A helix-borne phenylalanine, with a histidine one turn away, marks the site considered here, a surface of helices and loops on a phosphoglycerate mutase family protein from a viral metagenome. The binder is a 70-residue helical minibinder that meets this surface with its first and third helices. Nothing here has been assayed: structures and effects on binding alike are a model's predictions.

Target sequence: MNKSVIFIRHGYALHNDLFWKLGKKAYSDYVDTPLLNRGFSQAHHCREIILKEMKQLDRKPDIVLVSPLTRTLQTAMCIFSNDVKMKALDCLVEYPQGGFEKCNIRKERKMLETIYPSIDFTEIDQNLLWSQNEESIDELNGRIKKLWDYIGSLEEKLIVVVSHSSYIGQLKDKKMGDEENELKHCYPYVMNVEYDKEKNFLRAYEVKGDTFEEMTEE

Starting binder sequence: MTKEEVSQLAIEFMLGGEEMKEKLKKVFEKLSKEKLKLFVLVLKHFEEAFSEEDKKIYKEFAKEVKEKLQ

Co-folded model of the target and the binder:
Amino acid sequence: MNKSVIFIRHGYALHNDLFWKLGKKAYSDYVDTPLLNRGFSQAHHCREIILKEMKQLDRKPDIVLVSPLTRTLQTAMCIFSNDVKMKALDCLVEYPQGGFEKCNIRKERKMLETIYPSIDFTEIDQNLLWSQNEESIDELNGRIKKLWDYIGSLEEKLIVVVSHSSYIGQLKDKKMGDEENELKHCYPYVMNVEYDKEKNFLRAYEVKGDTFEEMTEE
Amino acid sequence: MTKEEVSQLAIEFMLGGEEMKEKLKKVFEKLSKEKLKLFVLVLKHFEEAFSEEDKKIYKEFAKEVKEKLQ
Repeated sequence: MNKSVIFIRHGYALHNDLFWKLGKKAYSDYVDTPLLNRGFSQAHHCREIILKEMKQLDRKPDIVLVSPLTRTLQTAMCIFSNDVKMKALDCLVEYPQGGFEKCNIRKERKMLETIYPSIDFTEIDQNLLWSQNEESIDELNGRIKKLWDYIGSLEEKLIVVVSHSSYIGQLKDKKMGDEENELKHCYPYVMNVEYDKEKNFLRAYEVKGDTFEEMTEE
Repeated sequence: MTKEEVSQLAIEFMLGGEEMKEKLKKVFEKLSKEKLKLFVLVLKHFEEAFSEEDKKIYKEFAKEVKEKLQ
């Protein structure tokens, strides 16, 4: 059984902008950082590309899975609006490469339900904030396996996942944290995903093509 | 207009076109008191995307909404 999964890194956000001046303090000192204007522009451009591609294929995404951090929720809403069913998953939050990172602490579920009434938050912990403890690569790989298992359980076959640079980088190439491997903001990375007849994850691989216009953070 | 539509309107408000003051004026005249409260709440979560000029305009709008709700 094959599924198509489109991975999208959130748009340009406050901690991305502050990093140039503050270094790691941009990540450790600012809670749940939102998109900046540039990030909204990137998301809107990505919407145009995806709508064009979906029209050409006479297709649309069946479901959007999104990290419950503000920057990813804003990105998903800008790209997909209320046109596609959206569900938030805690397993999609960013990987804290540098230890404690306040930018990866989400809002409480009740507040998210108020701000984003069209998004399904039934799968995230009700009042639990993201742990501030350091996370191992094995723990990250465990969260990635949860994503693959969840996707395998779905009836949907064209899925969008809106998440973060390190999460997607580890999932896609097992490479994160350097400039040559940093993912583009609001760029659709298309993967084919294979499951056996018992819905066990077998493999995923990136489909490279020129159908999507390049969207860069620069 | 549903809560979902109000939330989406606030998100789409961040997309360009008209000047901030004109867009806010239309919203103020269009939405009920409860919907304006939701709109302002959602828009507050996007305020870091505003220019300094637009942030001042947004804050004055939020003040006007608060007065209307009293």

Each step edits the binder and compares the result with the parent, the best design up to that point.

## Step 1: Q8L

Binder Q8, in the first helix, lies against target S81 and hydrogen-bonds to it. With Q8L introduced, the predicted affinity of the binder for the target falls. The variant cannot be placed reliably, so its contacts are unknown. Leucine has no polar group to offer the serine, which may account for the loss.

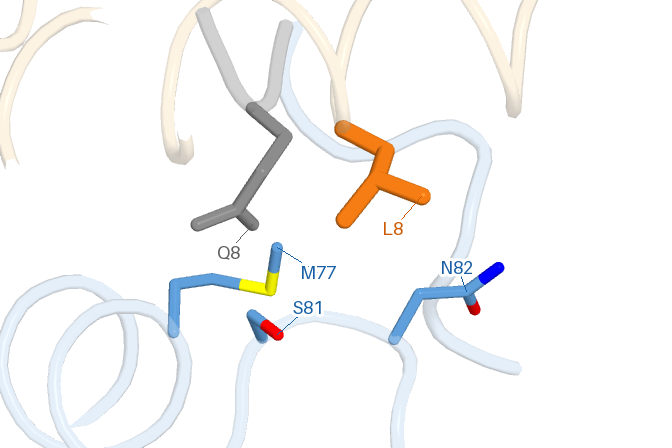
Q8L near target M77, S81 and N82, with the old side chain in gray, the new one in orange and target residues in blue. Dashes in these pictures mark polar contacts in a single prediction; the text follows the consensus of the predictions, so the two can differ.

## Step 2: S7Y

Next door, binder S7 hydrogen-bonds to the backbone of target I115 and rests against P117. Modelled engagement of the target by the S7Y variant wanes sharply, and no dependable complex emerges. Tyrosine keeps a hydroxyl but carries it on a large ring, probably too far out to stand in for serine.

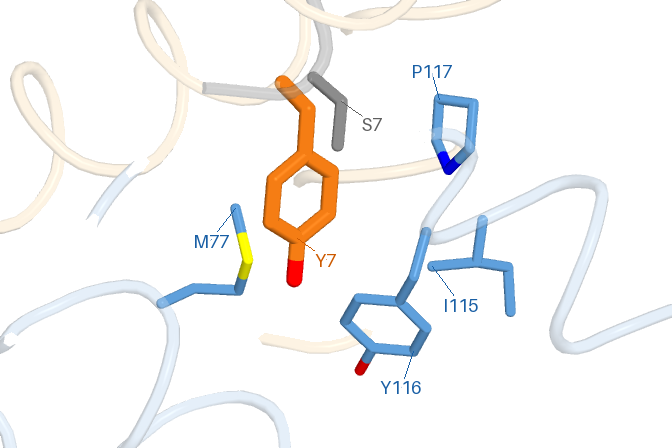
S7Y with target M77, I115, Y116 and P117.

## Step 3: L38G

Binder L38, in the third helix, only grazes target T114. L38G greatly weakens predicted binding and leaves the binder's position uncertain. So slight a contact does not explain this; the leucine may instead support the binder's own fold, which a flexible glycine would loosen.

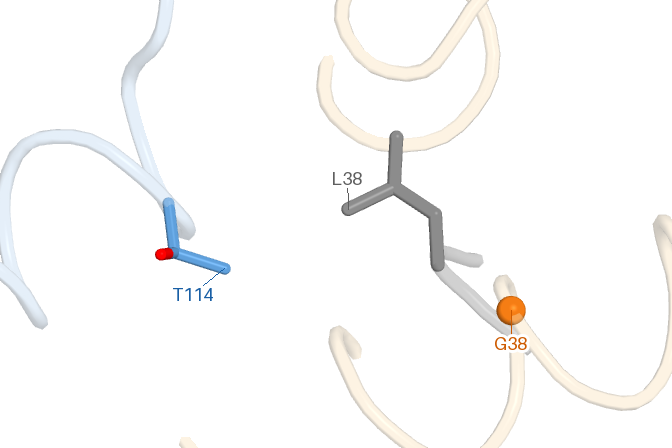
L38G beside target T114.

## Step 4: S7A

This edit removes only the hydroxyl from binder S7, the partner of the target I115 backbone and neighbor of P117. With S7A introduced, computed affinity falls, and the binding arrangement is unresolved. Since alanine adds no bulk, the two edits at this position together suggest a need for a side chain both small and polar.

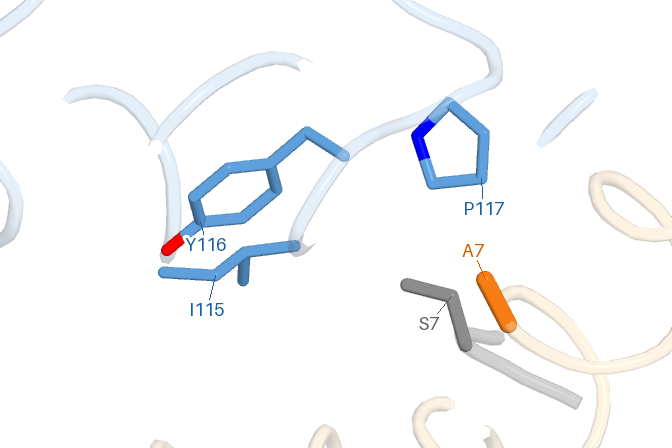
S7A with target I115, Y116 and P117.

## Step 5: H45N

Binder H45, in the third helix, contacts target K107 and I115 and makes a backbone hydrogen bond with Q74. Predicted engagement by the H45N variant intensifies, and it becomes the parent.

N45 keeps the I115 contact and hydrogen-bonds to target K107 instead of Q74; a compact amide plausibly suits the lysine's charged tip better than the ring does. Elsewhere, binder Q8 gains a hydrogen bond to the target M77 backbone and binder L15 reaches target F40, while binder E48 and A49 draw back from target P34 and F40, respectively. The benefit may therefore be partly indirect.

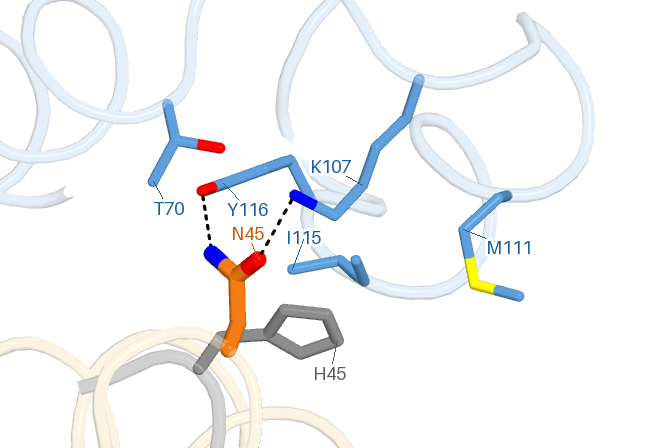
H45N among target T70, K107, M111, I115 and Y116.

## Step 6: K3R

In the new parent, binder K3, at the start of the first helix, just brushes target P117. K3R markedly weakens modelled binding. The arginine lies more fully against P117, but binder I11 loses target Y116, and binder Q8 trades its hydrogen bond with the target M77 backbone for one with S81. The larger group may nudge the helix out of place, although these contacts scarcely explain so large a drop.

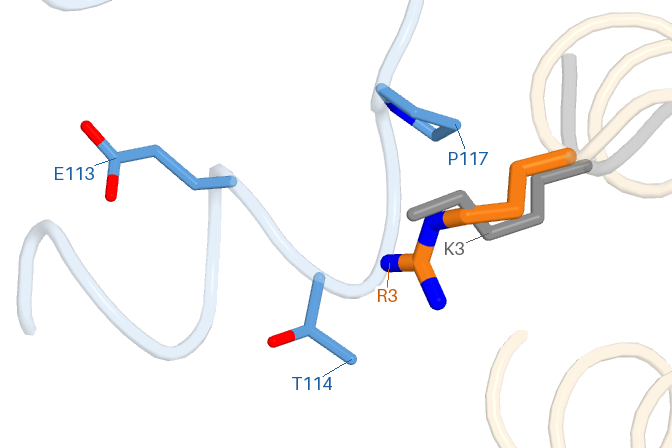
K3R near target E113, T114 and P117.

## Step 7: L41Y

Binder L41, a turn along from L38, also has only marginal contact with target T114. With L41Y introduced, predicted affinity falls steeply, and no trustworthy placement is found. The contacts give no explanation, though a rigid ring might crowd either the target or the binder's own helices.

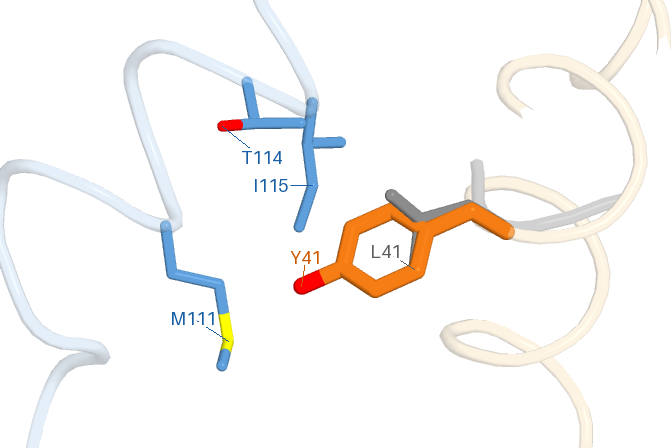
L41Y with target M111, T114 and I115.

## Step 8: Q8L

Q8L recurs on the H45N parent, where binder Q8 touches target M77 and S81 and hydrogen-bonds to the M77 backbone. Computed engagement wanes considerably, again without a reliable structure. In both backgrounds leucine removes a hydrogen bond, suggesting that the amide is useful whichever partner it takes.

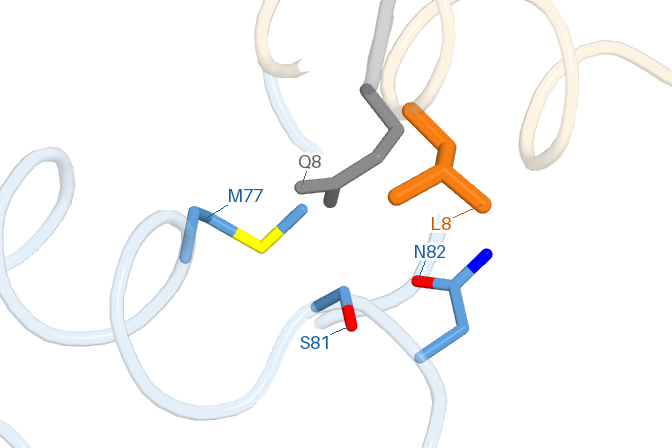
Q8L on the H45N parent, with target M77, S81 and N82.

## Step 9: L38Q

Binder L38 still sits at the fringe of target T114. L38Q severely weakens predicted binding, and the complex is poorly defined. Glutamine is far more at home in a helix than glycine, so the common problem is more likely the loss of leucine's hydrophobic bulk.

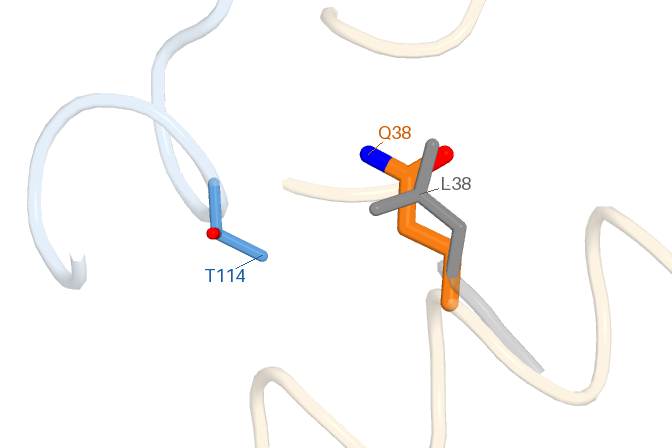
L38Q beside target T114.

## Step 10: E4W

Binder E4, early in the first helix, lies along target loop residues P117 and S118. With E4W introduced, modelled affinity drops a long way, and the binder finds no convincing position. A flexible, charged side chain may fit this loop where a large, rigid indole cannot.

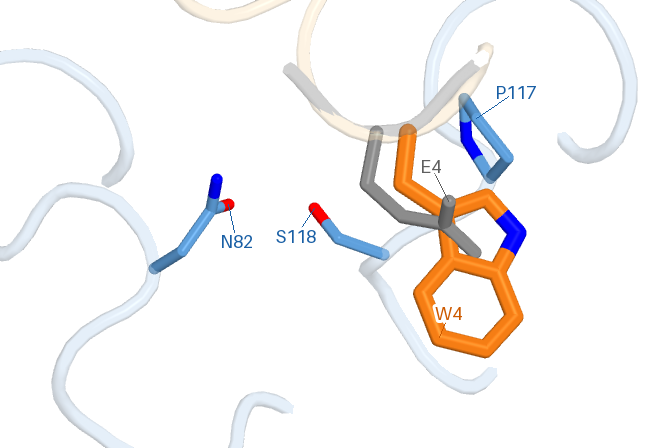
E4W near target N82, P117 and S118.

## Step 11: A49W

Binder A49, in the third helix, sets its methyl group against target L36. Predicted engagement by the A49W variant wanes drastically. Its contacts cannot be assigned with confidence, but the target loop probably passes too close to admit tryptophan.

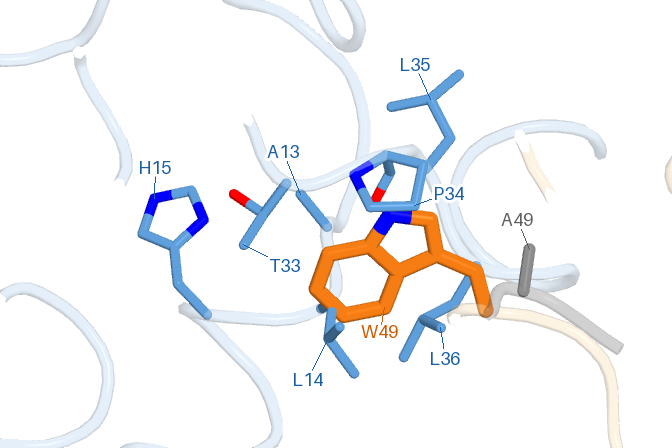
A49W laid onto the parent's pose, with target A13, L14, H15, T33 and the P34 to L36 stretch.

## Step 12: A49G

Here binder A49 loses the methyl group that meets target L36. A49G improves predicted binding and is carried forward, making H45N/A49G the parent. G49 skims target P34, L35, L36 and N37. Although glycine usually costs a helix some stability, here it may let the backbone settle along the loop, consistent with the apparent lack of room for tryptophan.

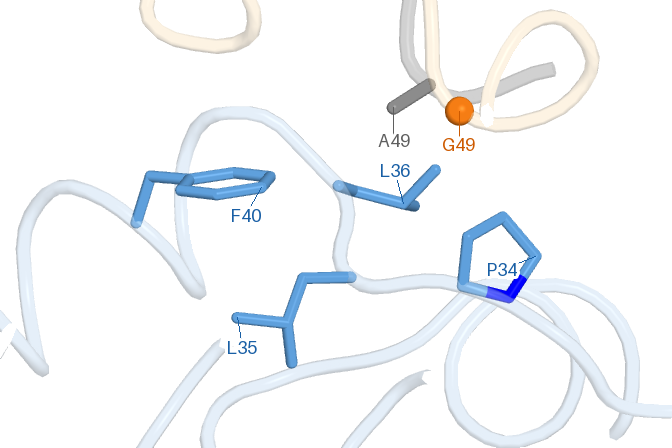
A49G with target P34, L35, L36 and F40.

## Step 13: L15V

Binder L15, in the first helix, contacts target F40 and H44 and makes a backbone hydrogen bond with N37. With L15V introduced, computed affinity holds about steady, and the parent stands. V15 retains only H44, while binder Q8 picks up target N82. Either that gain offsets the losses, or leucine's extra reach matters little.

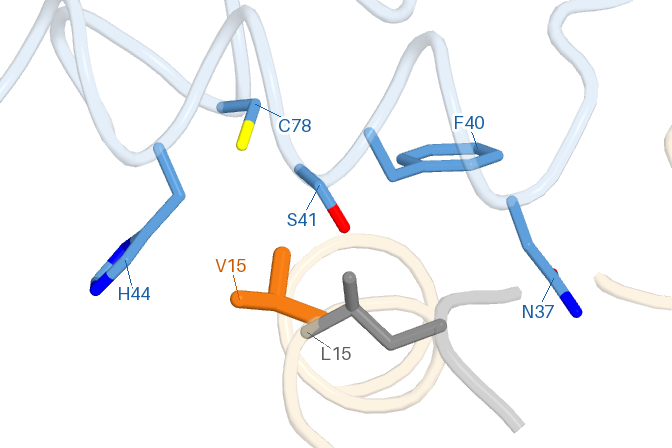
L15V among target N37, F40, S41, H44 and C78.

## Step 14: E48A

Binder E48, in the third helix, has glancing contacts with target L14, P34 and L36. Modelled engagement by the E48A variant persists essentially unchanged, and the edit is not kept. A48 rests against P34, and binder E12 gains a hydrogen bond to target S81. The carboxylate seems dispensable beside these nonpolar residues.

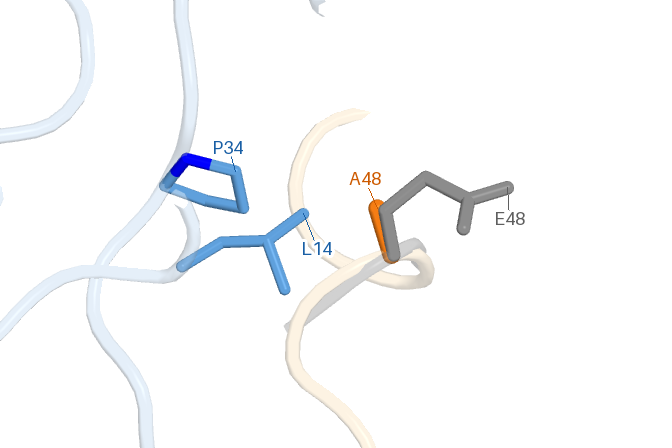
E48A with target L14 and P34.

## Step 15: N45W

In the current parent, binder N45 nestles against target K107 and I115. N45W greatly weakens predicted binding, leaving no credible arrangement of the two chains. Asparagine, histidine and tryptophan fare progressively worse as size grows, which points to limited space.

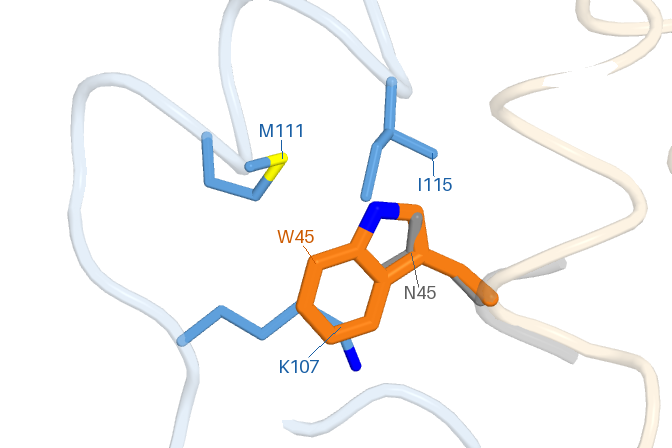
N45W with target K107, M111 and I115.

## Step 16: M14W

Binder M14, in the first helix, leans on target F40. M14W has no appreciable effect on predicted binding, so the parent is unchanged. W14 spreads over target F40, S41 and H44, and binder Q8 and E12 gain hydrogen bonds to target S81, but binder L15 loses F40. There appears to be room for the ring, though it may merely take over surface from its neighbor.

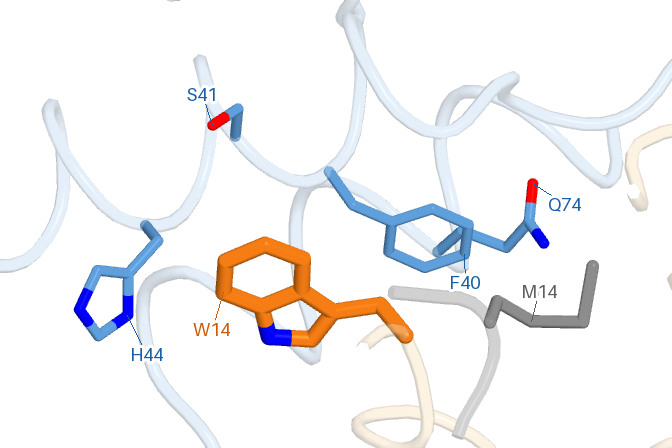
M14W against target F40, S41, H44 and Q74.

## Step 17: F46P

Binder F46, in the third helix, fits against target T70, Q74 and Y116. With F46P introduced, computed affinity plummets, and the docking becomes unreliable. Proline both removes the aromatic ring and interrupts helical hydrogen bonding, and either could be responsible.

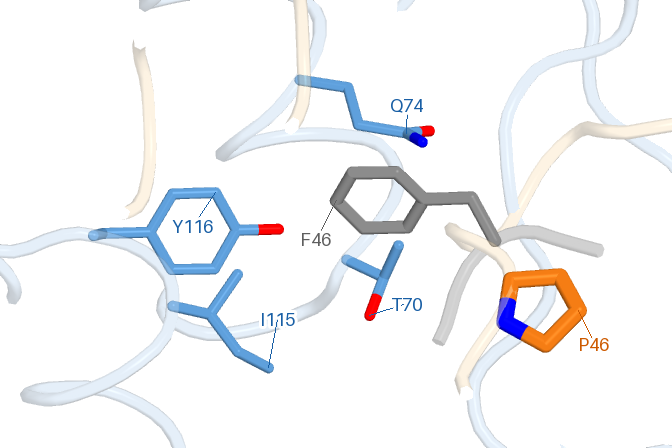
F46P laid onto the parent's pose, with target T70, Q74, I115 and Y116.

## Step 18: F46W

This edit enlarges the ring that binder F46 presents to target T70, Q74 and Y116. Predicted engagement by the F46W variant intensifies, and the edit is retained.

W46 spans target F40 and Q74 and hydrogen-bonds to Y116. The indole probably helps by combining a broader surface with an NH donor that phenylalanine lacks. The first helix adjusts too: binder I11 gains target C78 and gives up Y116, while binder S7 and Q8 lose their close fit with target P117 and M77, respectively.

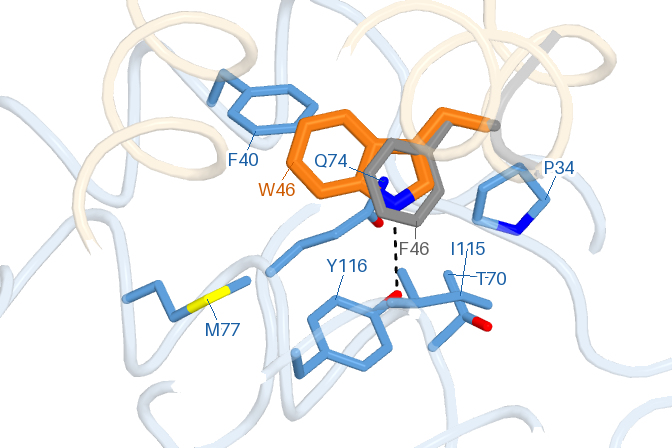
F46W among target P34, F40, T70, Q74, M77, I115 and Y116.

## The resulting design

The best design overall is H45N/F46W/A49G, with all its edits in the third helix. It is predicted to bind far better than the starting design, through a confidently modelled interface.

Final binder sequence: MTKEEVSQLAIEFMLGGEEMKEKLKKVFEKLSKEKLKLFVLVLKNWEEGFSEEDKKIYKEFAKEVKEKLQ

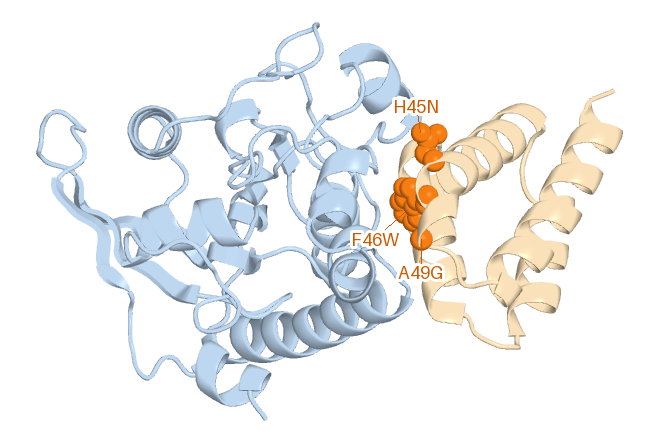
The whole final complex, with the target in pale blue, the binder in pale orange and side chains that differ from the start as orange spheres.

## What the target wants from a binder

On the binder's third helix, the predictions favor a large aromatic at 46, best of those tried a tryptophan that reaches target F40 and Q74 and hydrogen-bonds to Y116. Beside it they favor a compact polar residue at 45, facing target K107 and I115, and glycine at 49, by the target's P34 to N37 stretch. Leucine is preferred at 38 and 41 despite modest contact with the target, and 48 accepts alanine.

On the first helix, they favor keeping K3, E4 by target P117 and S118, a small polar S7, and Q8 by target S81, although the hydrogen bonds of the last two are absent from the final model. Hydrophobic binder residues cover the rest: I11 on target M77 and C78, M14 on F40, L15 on F40 and H44, and V42 on I115. Of these, I11 and V42 are untested, while 14 tolerates tryptophan and 15 valine.

The predictions argue against large aromatics at binder positions 4, 7, 41, 45 and 49, arginine at 3, proline at 46, and the loss of polarity at 7 and 8 or of hydrophobic bulk at 38. Extra size is favored only at 46, where it comes with a hydrogen bond.